# Designing a minibinder against a DUF1579 domain-containing protein

The binder covers a stretch of β-strands and adjoining loops on its target, a bacterial DUF1579 domain-containing protein. This surface combines nonpolar patches with a cluster of charged side chains. All structures and binding outcomes here are computed predictions, with no measurements behind them.

Target sequence: MHAEPLPEHQWLNRLVGSWRSEASAQMGPNEPPIKLEGTESFRSVGGVWFIGEGTGQMPGGDPTQTIMSLGYDGRQGRYVGTFLGSMMHEIWIYVGSLDAARQKLVLDTTGPNFEQDGMAQYQDIIEFISDDHRTLSSQILDKEGVWQPFMTAHYYRTA

Starting binder, 76 residues: MVDFLNMSEEELVDYVSDFLDRVSDSDYHFKSSEEVSSDKDVRVFIMDYETDDGKEIEVVVFLNPNNEIFIFISRK

Predicted starting complex, target first:
């Protein structure tokens, strides 16, 4: 028994596979380089849910583990999902929409602000540049109602 | 479009300071900045800020070759 995939689930299926991102910089002559790198492996659950398990490394060297879940609620006509990771106690709940060109998925969510003394509105944006190259970017809504970008990562499909 | 790769260190500090003012309820005061990258195609900065009540944060800013910014904020 299973639910039939919709075209919106088929769009999400573009995520399935293994992905890698990496960037590095030398911080000084006797310092180890800073690396902004990560991996993400997406798998399909019945063609209607898509689970991404990721690893990353923040400046300072501490490894991270993440889980992103994505789906589409056909009754409400919206993308849905969650994000969680080893660096935080909160689960982030997504509600999202795909742009008209079907290249950019915008995931709205709320979560702790940077001080962790209140809540802020965020968007995580998944954009396919090609079938083998996508970006994940993040922005936060400021006090004047303007979106402020603070992260973009490039992911390349691996063999 | 913001052109991060052509910003001076002072301009980037101003950008980060404005970012903090926009997204934070705390009043952070700039203390220092150090560009720690030796790769001319990639820039990395460590910036230190402090509030009046002694809270300290470290902001690591990474500029990739695609003119994209990563801002990582941690409490000291």
């Amino acid at each position: 028994m299973h639910a039939e995939p919709l075209p919106e689930h088929q769009w999400l299926n573009r995520l399935v596979g293994s992905w890698r991102s990496e960037a590095s910089a030398q911080m000084g002559p006797n310092e180890p380089p800073i690396k902004l790198e990560g991996t993400e492996s997406f798998r399909s659950v019945g063609g209607v849910w898509f689970i991404g398990e990721g690893t990353g490394q923040m400046p300072g060297g501490d490894p991270t583990q993440t889980i992103m879940s994505l789906g589409y609620d056909g009754r409400q006509g919206r993308y849905v999902g969650t994000f969680l990771g080893s660096m935080m106690h909160e689960i982030w709940i997504y509600v999202g929409s795909l742009d008209a060109a079907r290249q950019k998925l915008v995931l709205d969510t709320t979560g702790p602000n940077f001080e962790q003394d209140g809540m802020a509105q965020y968007q995580d944006i998944i954009e396919f540049i090609s079938d083998d190259h996508r970006t994940l970017s993040s922005q936060i809504l400021d006090k004047e109602g303007v979106w402020q970008p603070f992260m973009t990562a490039h992911y390349y499909r691996t063999a | 479009m913001v052109d991060f790769l052509n910003m001076s260190e002072e301009e980037l500090v101003d950008y980060v300071s404005d970012f903090l003012d926009r997204v934070s309820d705390s009043d952070y005061h700039f203390k220092s900045s150090e560009e720690v990258s030796s790769d001319k195609d990639v820039r990395v900065f460590i910036m230190d800020y402090e509030t009046d009540d002694g809270k300290e944060i470290e902001v690591v800013v990474f500029l990739n070759p695609n003119n994209e910014i990563f801002i990582f904020i941690s409490r000291k």

The binder's first helix and the following loop meet target Phe114, Glu115, Ile140 and Asp142 through Glu144. Its fourth strand runs beside target Phe150 through His154, with a backbone hydrogen bond from binder Ile71 to Phe150.

Each candidate is made from, and compared with, the best design so far. Substitutions always refer to the binder.

## F19W/E68L/F72Y

In the binder's first helix, Phe19 rests against target Phe114, Ile140, Gln148 and Phe150. In its fourth strand, Glu68 touches target Thr152 and hydrogen-bonds to His154, while Phe72 contacts Met58.

The three substitutions together have about no effect on predicted binding, and the starting design stays. The candidate cannot be placed reliably on the target, so the tie is weak evidence that any of them is tolerated.

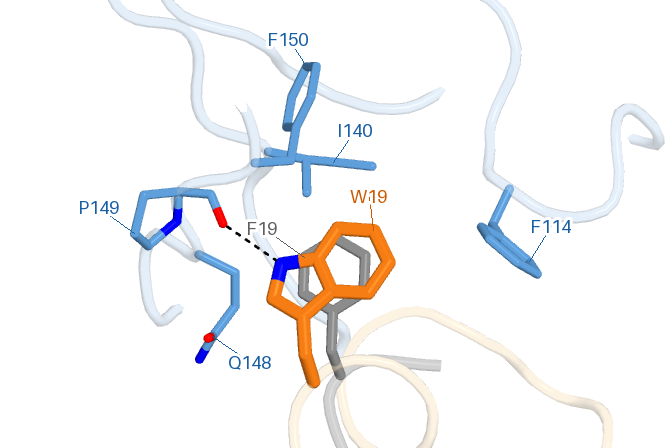
F19W near target Phe114, Ile140, Gln148 and Phe150, with the old side chain gray, the new one orange and target residues blue. These views use one predicted model apiece and draw its polar contacts as dashes; the description keeps to bonds found in a majority of the models.

## R22T

Binder Arg22, in the first helix, forms salt bridges with target Asp142 and Glu144, touches Gln148 and shares a backbone hydrogen bond with Lys143.

According to the prediction, R22T binds worse, and it is dropped. Its position on the target is uncertain, but short, neutral threonine probably cannot replace a long cation between two acids.

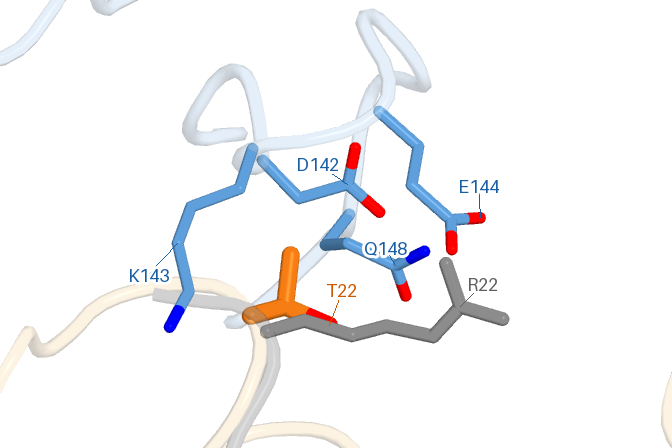
R22T, laid onto the earlier design's pose, near target Asp142, Lys143, Glu144 and Gln148.

## N66Y

Binder Asn66, in the loop before the fourth strand, only grazes target His154.

With N66Y, the binder is expected to bind far better, and this becomes the best design so far. Tyrosine lies against His154 and hydrogen-bonds to target Tyr156. Its ring and hydroxyl likely supply surface and reach that asparagine lacks.

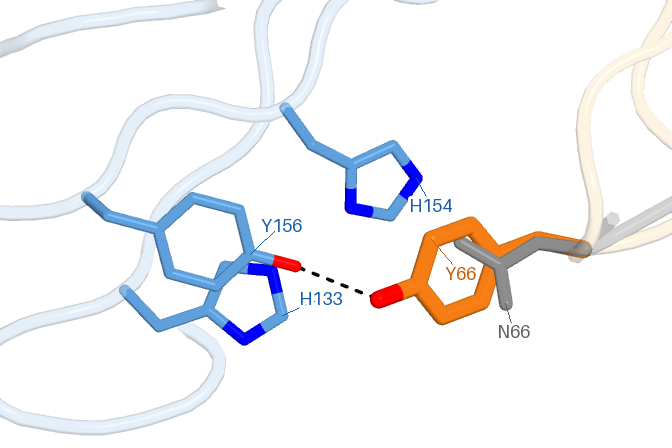
N66Y near target His133, His154 and Tyr156.

## V44L

Binder Val44, in the second strand, contacts target Ala25.

Predicted affinity falls with V44L, so valine stays. Leucine touches target Ile34 instead of Ala25. Compact, β-branched valine may suit this strand better, though the contact swap alone does not explain the loss.

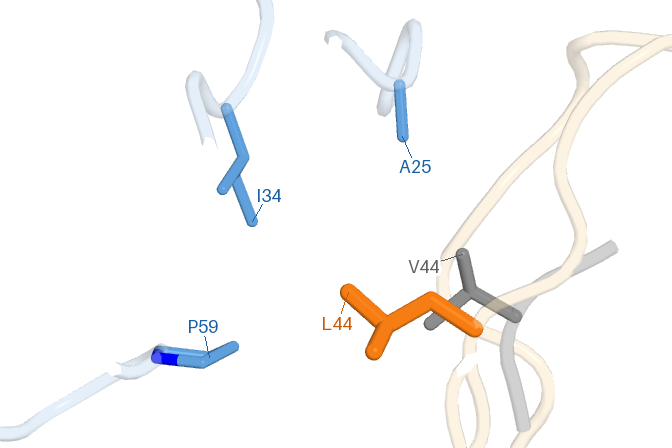
V44L near target Ala25, Ile34 and Pro59.

## P65E/S74F/R75P

Binder Pro65 lies in a loop, and Ser74 and Arg75 end the fourth strand. None has a lasting contact with the target.

This set is predicted to be favorable, and all three substitutions carry forward. Phe74 brushes target Pro59, while Glu65 and Pro75 make no steady contact. Elsewhere, binder Tyr28 gains contact with target Glu115, Ser38 hydrogen-bonds to the Met27 backbone, and Phe70 trades Met58 for Thr152. The gain may reflect a small resettling of the interface and cannot be assigned to one substitution.

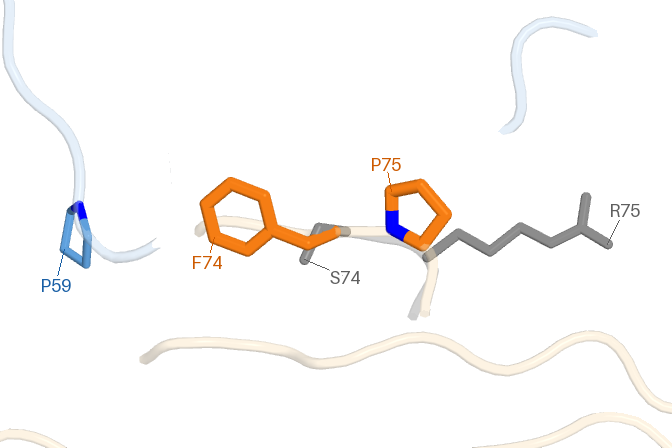
S74F and R75P near target Pro59.

## F62I/Y66V/E68S

Binder Phe62, in the third strand, covers target Ala23, Ser24 and Leu36. Tyr66 engages target His154 and Tyr156, and Glu68 engages Thr152 and His154.

The prediction has this candidate binding far worse, and it is set aside. Ile62 keeps only Leu36. Val66 still touches His154 and bonds to it through its own backbone, but loses Tyr156. Ser68 bonds to the Thr152 backbone instead of His154. Other contacts shift too, and the smaller side chains probably cover the target's strands less well together.

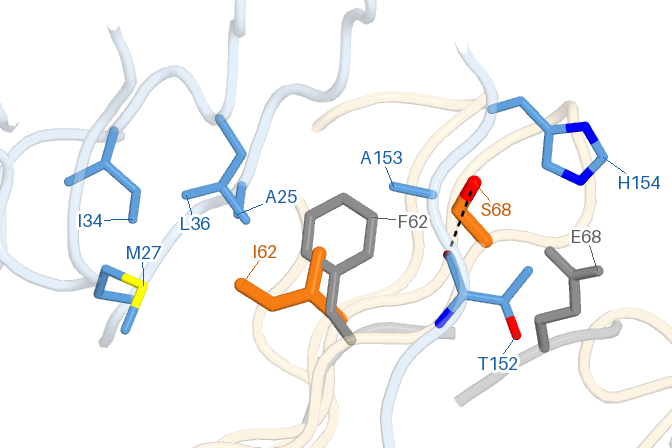
F62I and E68S near target Ile34, Leu36, Thr152 and His154.

## S24L

Binder Ser24, just after the first helix, hydrogen-bonds to target Glu115 and, through its backbone, to Lys143.

If S24L is made, binding is expected to be far weaker, so serine stays. No dependable binding arrangement emerges. Leucine lacks the hydroxyl and may crowd the loop.

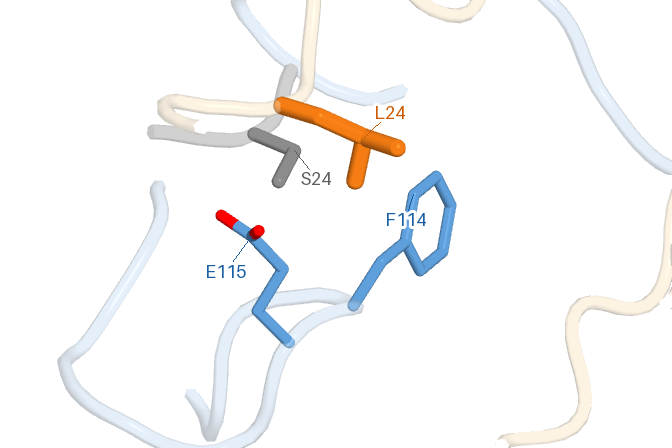
S24L near target Phe114 and Glu115.

## E68F

Binder Glu68 lies against target Thr152 and hydrogen-bonds to His154.

Modelled affinity drops sharply with E68F, which is discarded. The complex is too uncertain to read contacts from. Losing the polar link to His154 may contribute, although the earlier, doubtful tie involving E68L leaves that open.

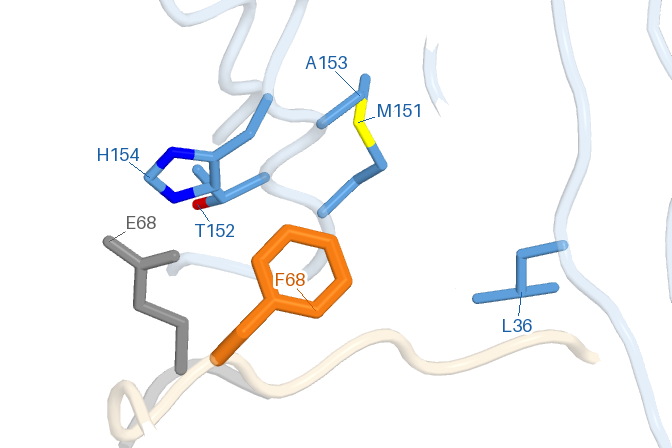
E68F, laid onto the earlier design's pose, near target Met151, Thr152 and His154.

## Y28Q/V44Y/F62E

Binder Tyr28, in a loop, touches and hydrogen-bonds to target Glu115. Val44 now contacts target Ile34, and Phe62 covers Ala23, Ser24 and Leu36.

The combination is predicted to be strongly unfavorable and is not kept. It has no well-defined placement. A charge on a largely nonpolar patch, extra bulk at 44 and the lost ring at 28 could each contribute.

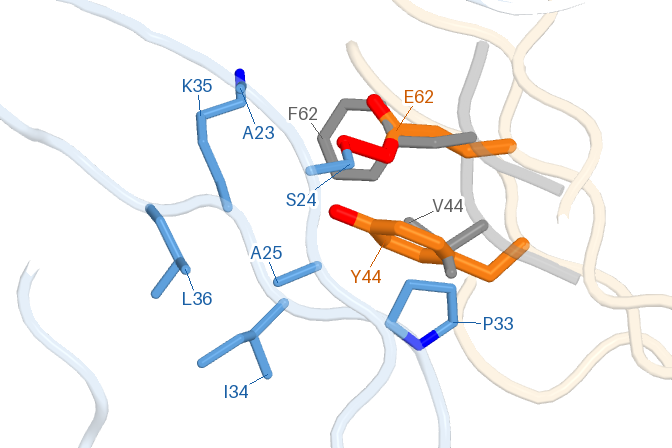
F62E and V44Y near target Ala23, Ser24, Ile34 and Leu36.

## F74V

Binder Phe74 makes only light contact with target Pro59.

According to the prediction, F74V binds far worse, so phenylalanine stays. The variant cannot be positioned with confidence. The ring appears to matter, but its faint contact does not explain so large a loss.

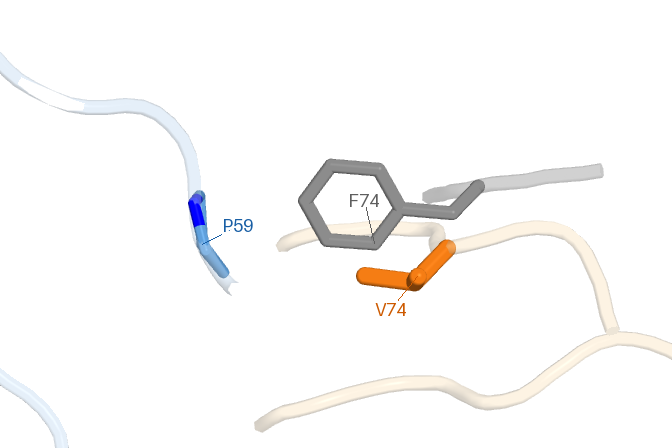
F74V near target Pro59.

## R22K/S38K/V42E

Binder Arg22 pairs with target Asp142 and Glu144. In the binder's loops, Ser38 hydrogen-bonds to the backbone of target Gln26 and Met27, and Val42 touches Ala25.

With these substitutions, binding is expected to be much poorer, and none is retained. The docking is unresolved. Lysine keeps the charge at 22 but may bridge two acids less well, while the other changes put charges at close contacts. Their effects cannot be separated.

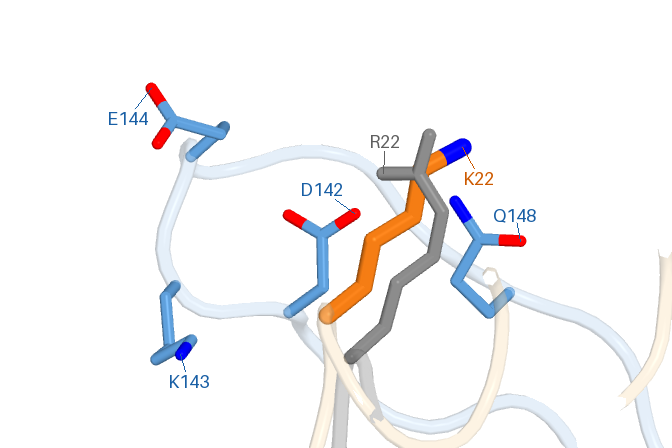
R22K near target Asp142, Lys143, Glu144 and Gln148.

## V23Y

Binder Val23, at the end of the first helix, nestles against target Phe114 and Ile140.

Predicted affinity is severely compromised by V23Y, and valine stays. No reliable complex results, plausibly because tyrosine is too large for this nonpolar spot.

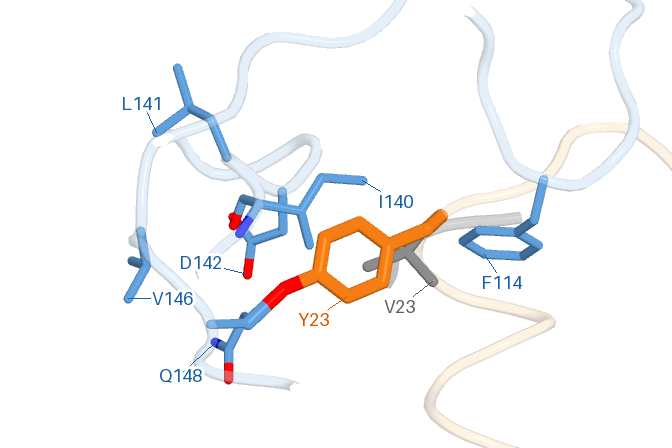
V23Y near target Phe114, Ile140, Asp142 and Gln148.

## S24Q

Binder Ser24 links to target Glu115 and Lys143 through hydrogen bonds.

S24Q is computed to be highly unfavorable and is dropped, again without a trustworthy placement. Glutamine can hydrogen-bond yet fares poorly like leucine, suggesting that serine's small size matters.

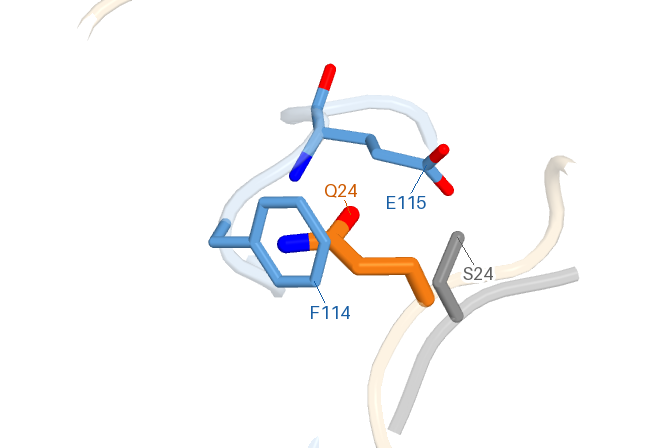
S24Q, laid onto the earlier design's pose, near target Phe114 and Glu115.

## F19W

Binder Phe19 now sits against target Ile140, Gln148 and Phe150.

On its own, F19W is predicted to bind far worse than the best design so far, and it is not kept. Both candidates carrying Trp19 lack a clear placement, so the larger ring may fit badly. The earlier tie involved other substitutions and a design predicted to bind less well.

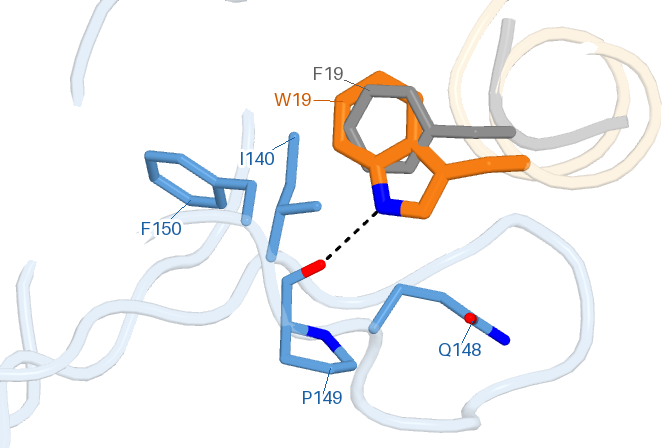
F19W near target Ile140, Gln148, Pro149 and Phe150.

## F70N

Binder Phe70, in the fourth strand, contacts target Leu36, Met151 and Thr152.

If F70N is made, the binder is expected to bind far better, giving a new best design so far. Asparagine gives up Leu36, keeps Met151 and hydrogen-bonds to the Thr152 backbone. A small amide probably suits this exposed strand edge better than a bulky ring.

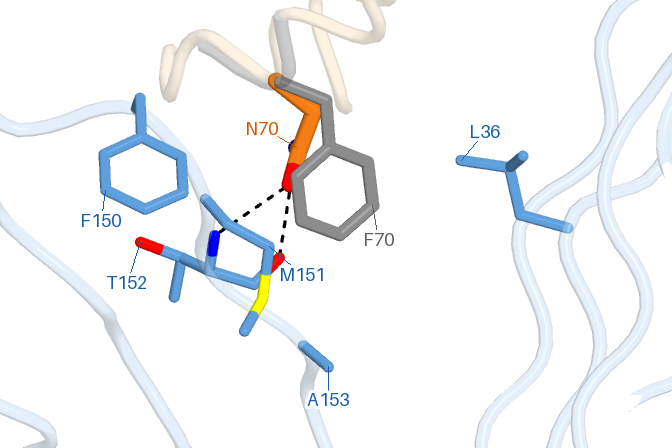
F70N near target Leu36, Met151 and Thr152.

## V23A/D25E/Y66E

Binder Val23 contacts target Phe114 and Ile140, loop residue Asp25 skims Glu115 and Lys143, and Tyr66 engages His154 and Tyr156.

Predicted affinity is greatly reduced, and the candidate is dropped. Ala23 keeps both partners, Glu25 only grazes Glu115, and Glu66 touches His154 without bonding to Tyr156. Despite some gains elsewhere, binder Leu20 and Ser24 lose target Phe114, and Ser24 loses Lys143. Removing Tyr66 plausibly contributes, but is not isolated here.

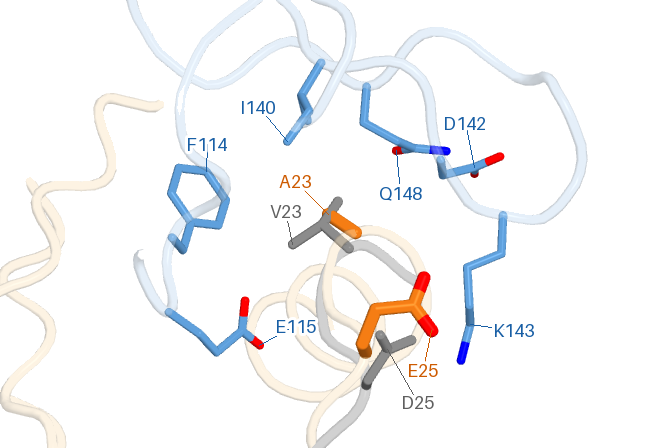
V23A and D25E near target Phe114, Glu115, Ile140 and Lys143.

## The resulting design

The best design overall carries P65E/N66Y/F70N/S74F/R75P. It is predicted to bind far better than the start, with a confidently modelled interface in which binder Phe74 contacts target Met58.

Final sequence: MVDFLNMSEEELVDYVSDFLDRVSDSDYHFKSSEEVSSDKDVRVFIMDYETDDGKEIEVVVFLNEYNEINIFIFPK

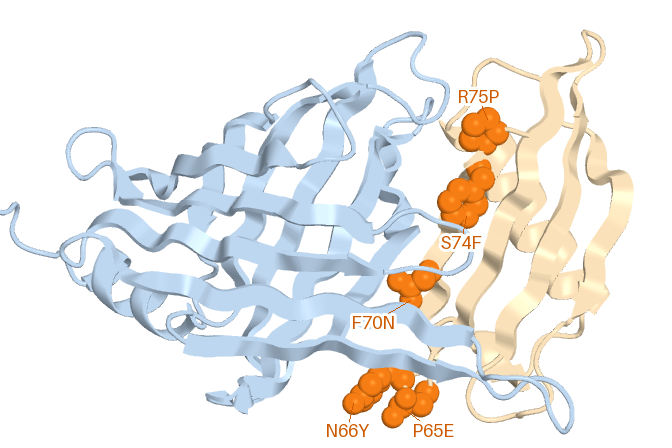
The final complex, with the target pale blue, the binder pale orange and side chains that differ from the start as orange spheres.

## What this target wants from a binder

Around the first helix, the predictions favor binder Phe19 and compact Val23 on the nonpolar patch formed by target Phe114, Ile140 and Phe150. They also favor Arg22 between target Asp142 and Glu144, and small, polar Ser24 beside Glu115.

Along the fourth strand and its preceding loop, they favor Tyr66 reaching target His154 and Tyr156, Glu68 bonding to His154, Asn70 bonding to the Thr152 backbone, and a ring at 74. Valine is preferred to leucine at 44, and Phe62 seems worth keeping over target Leu36, though it was changed only in combinations.

The predictions argue against added bulk at binder positions 19, 23, 24 and 44, phenylalanine at 68 or 70, and giving up the arginine at 22 or the rings at 66 and 74.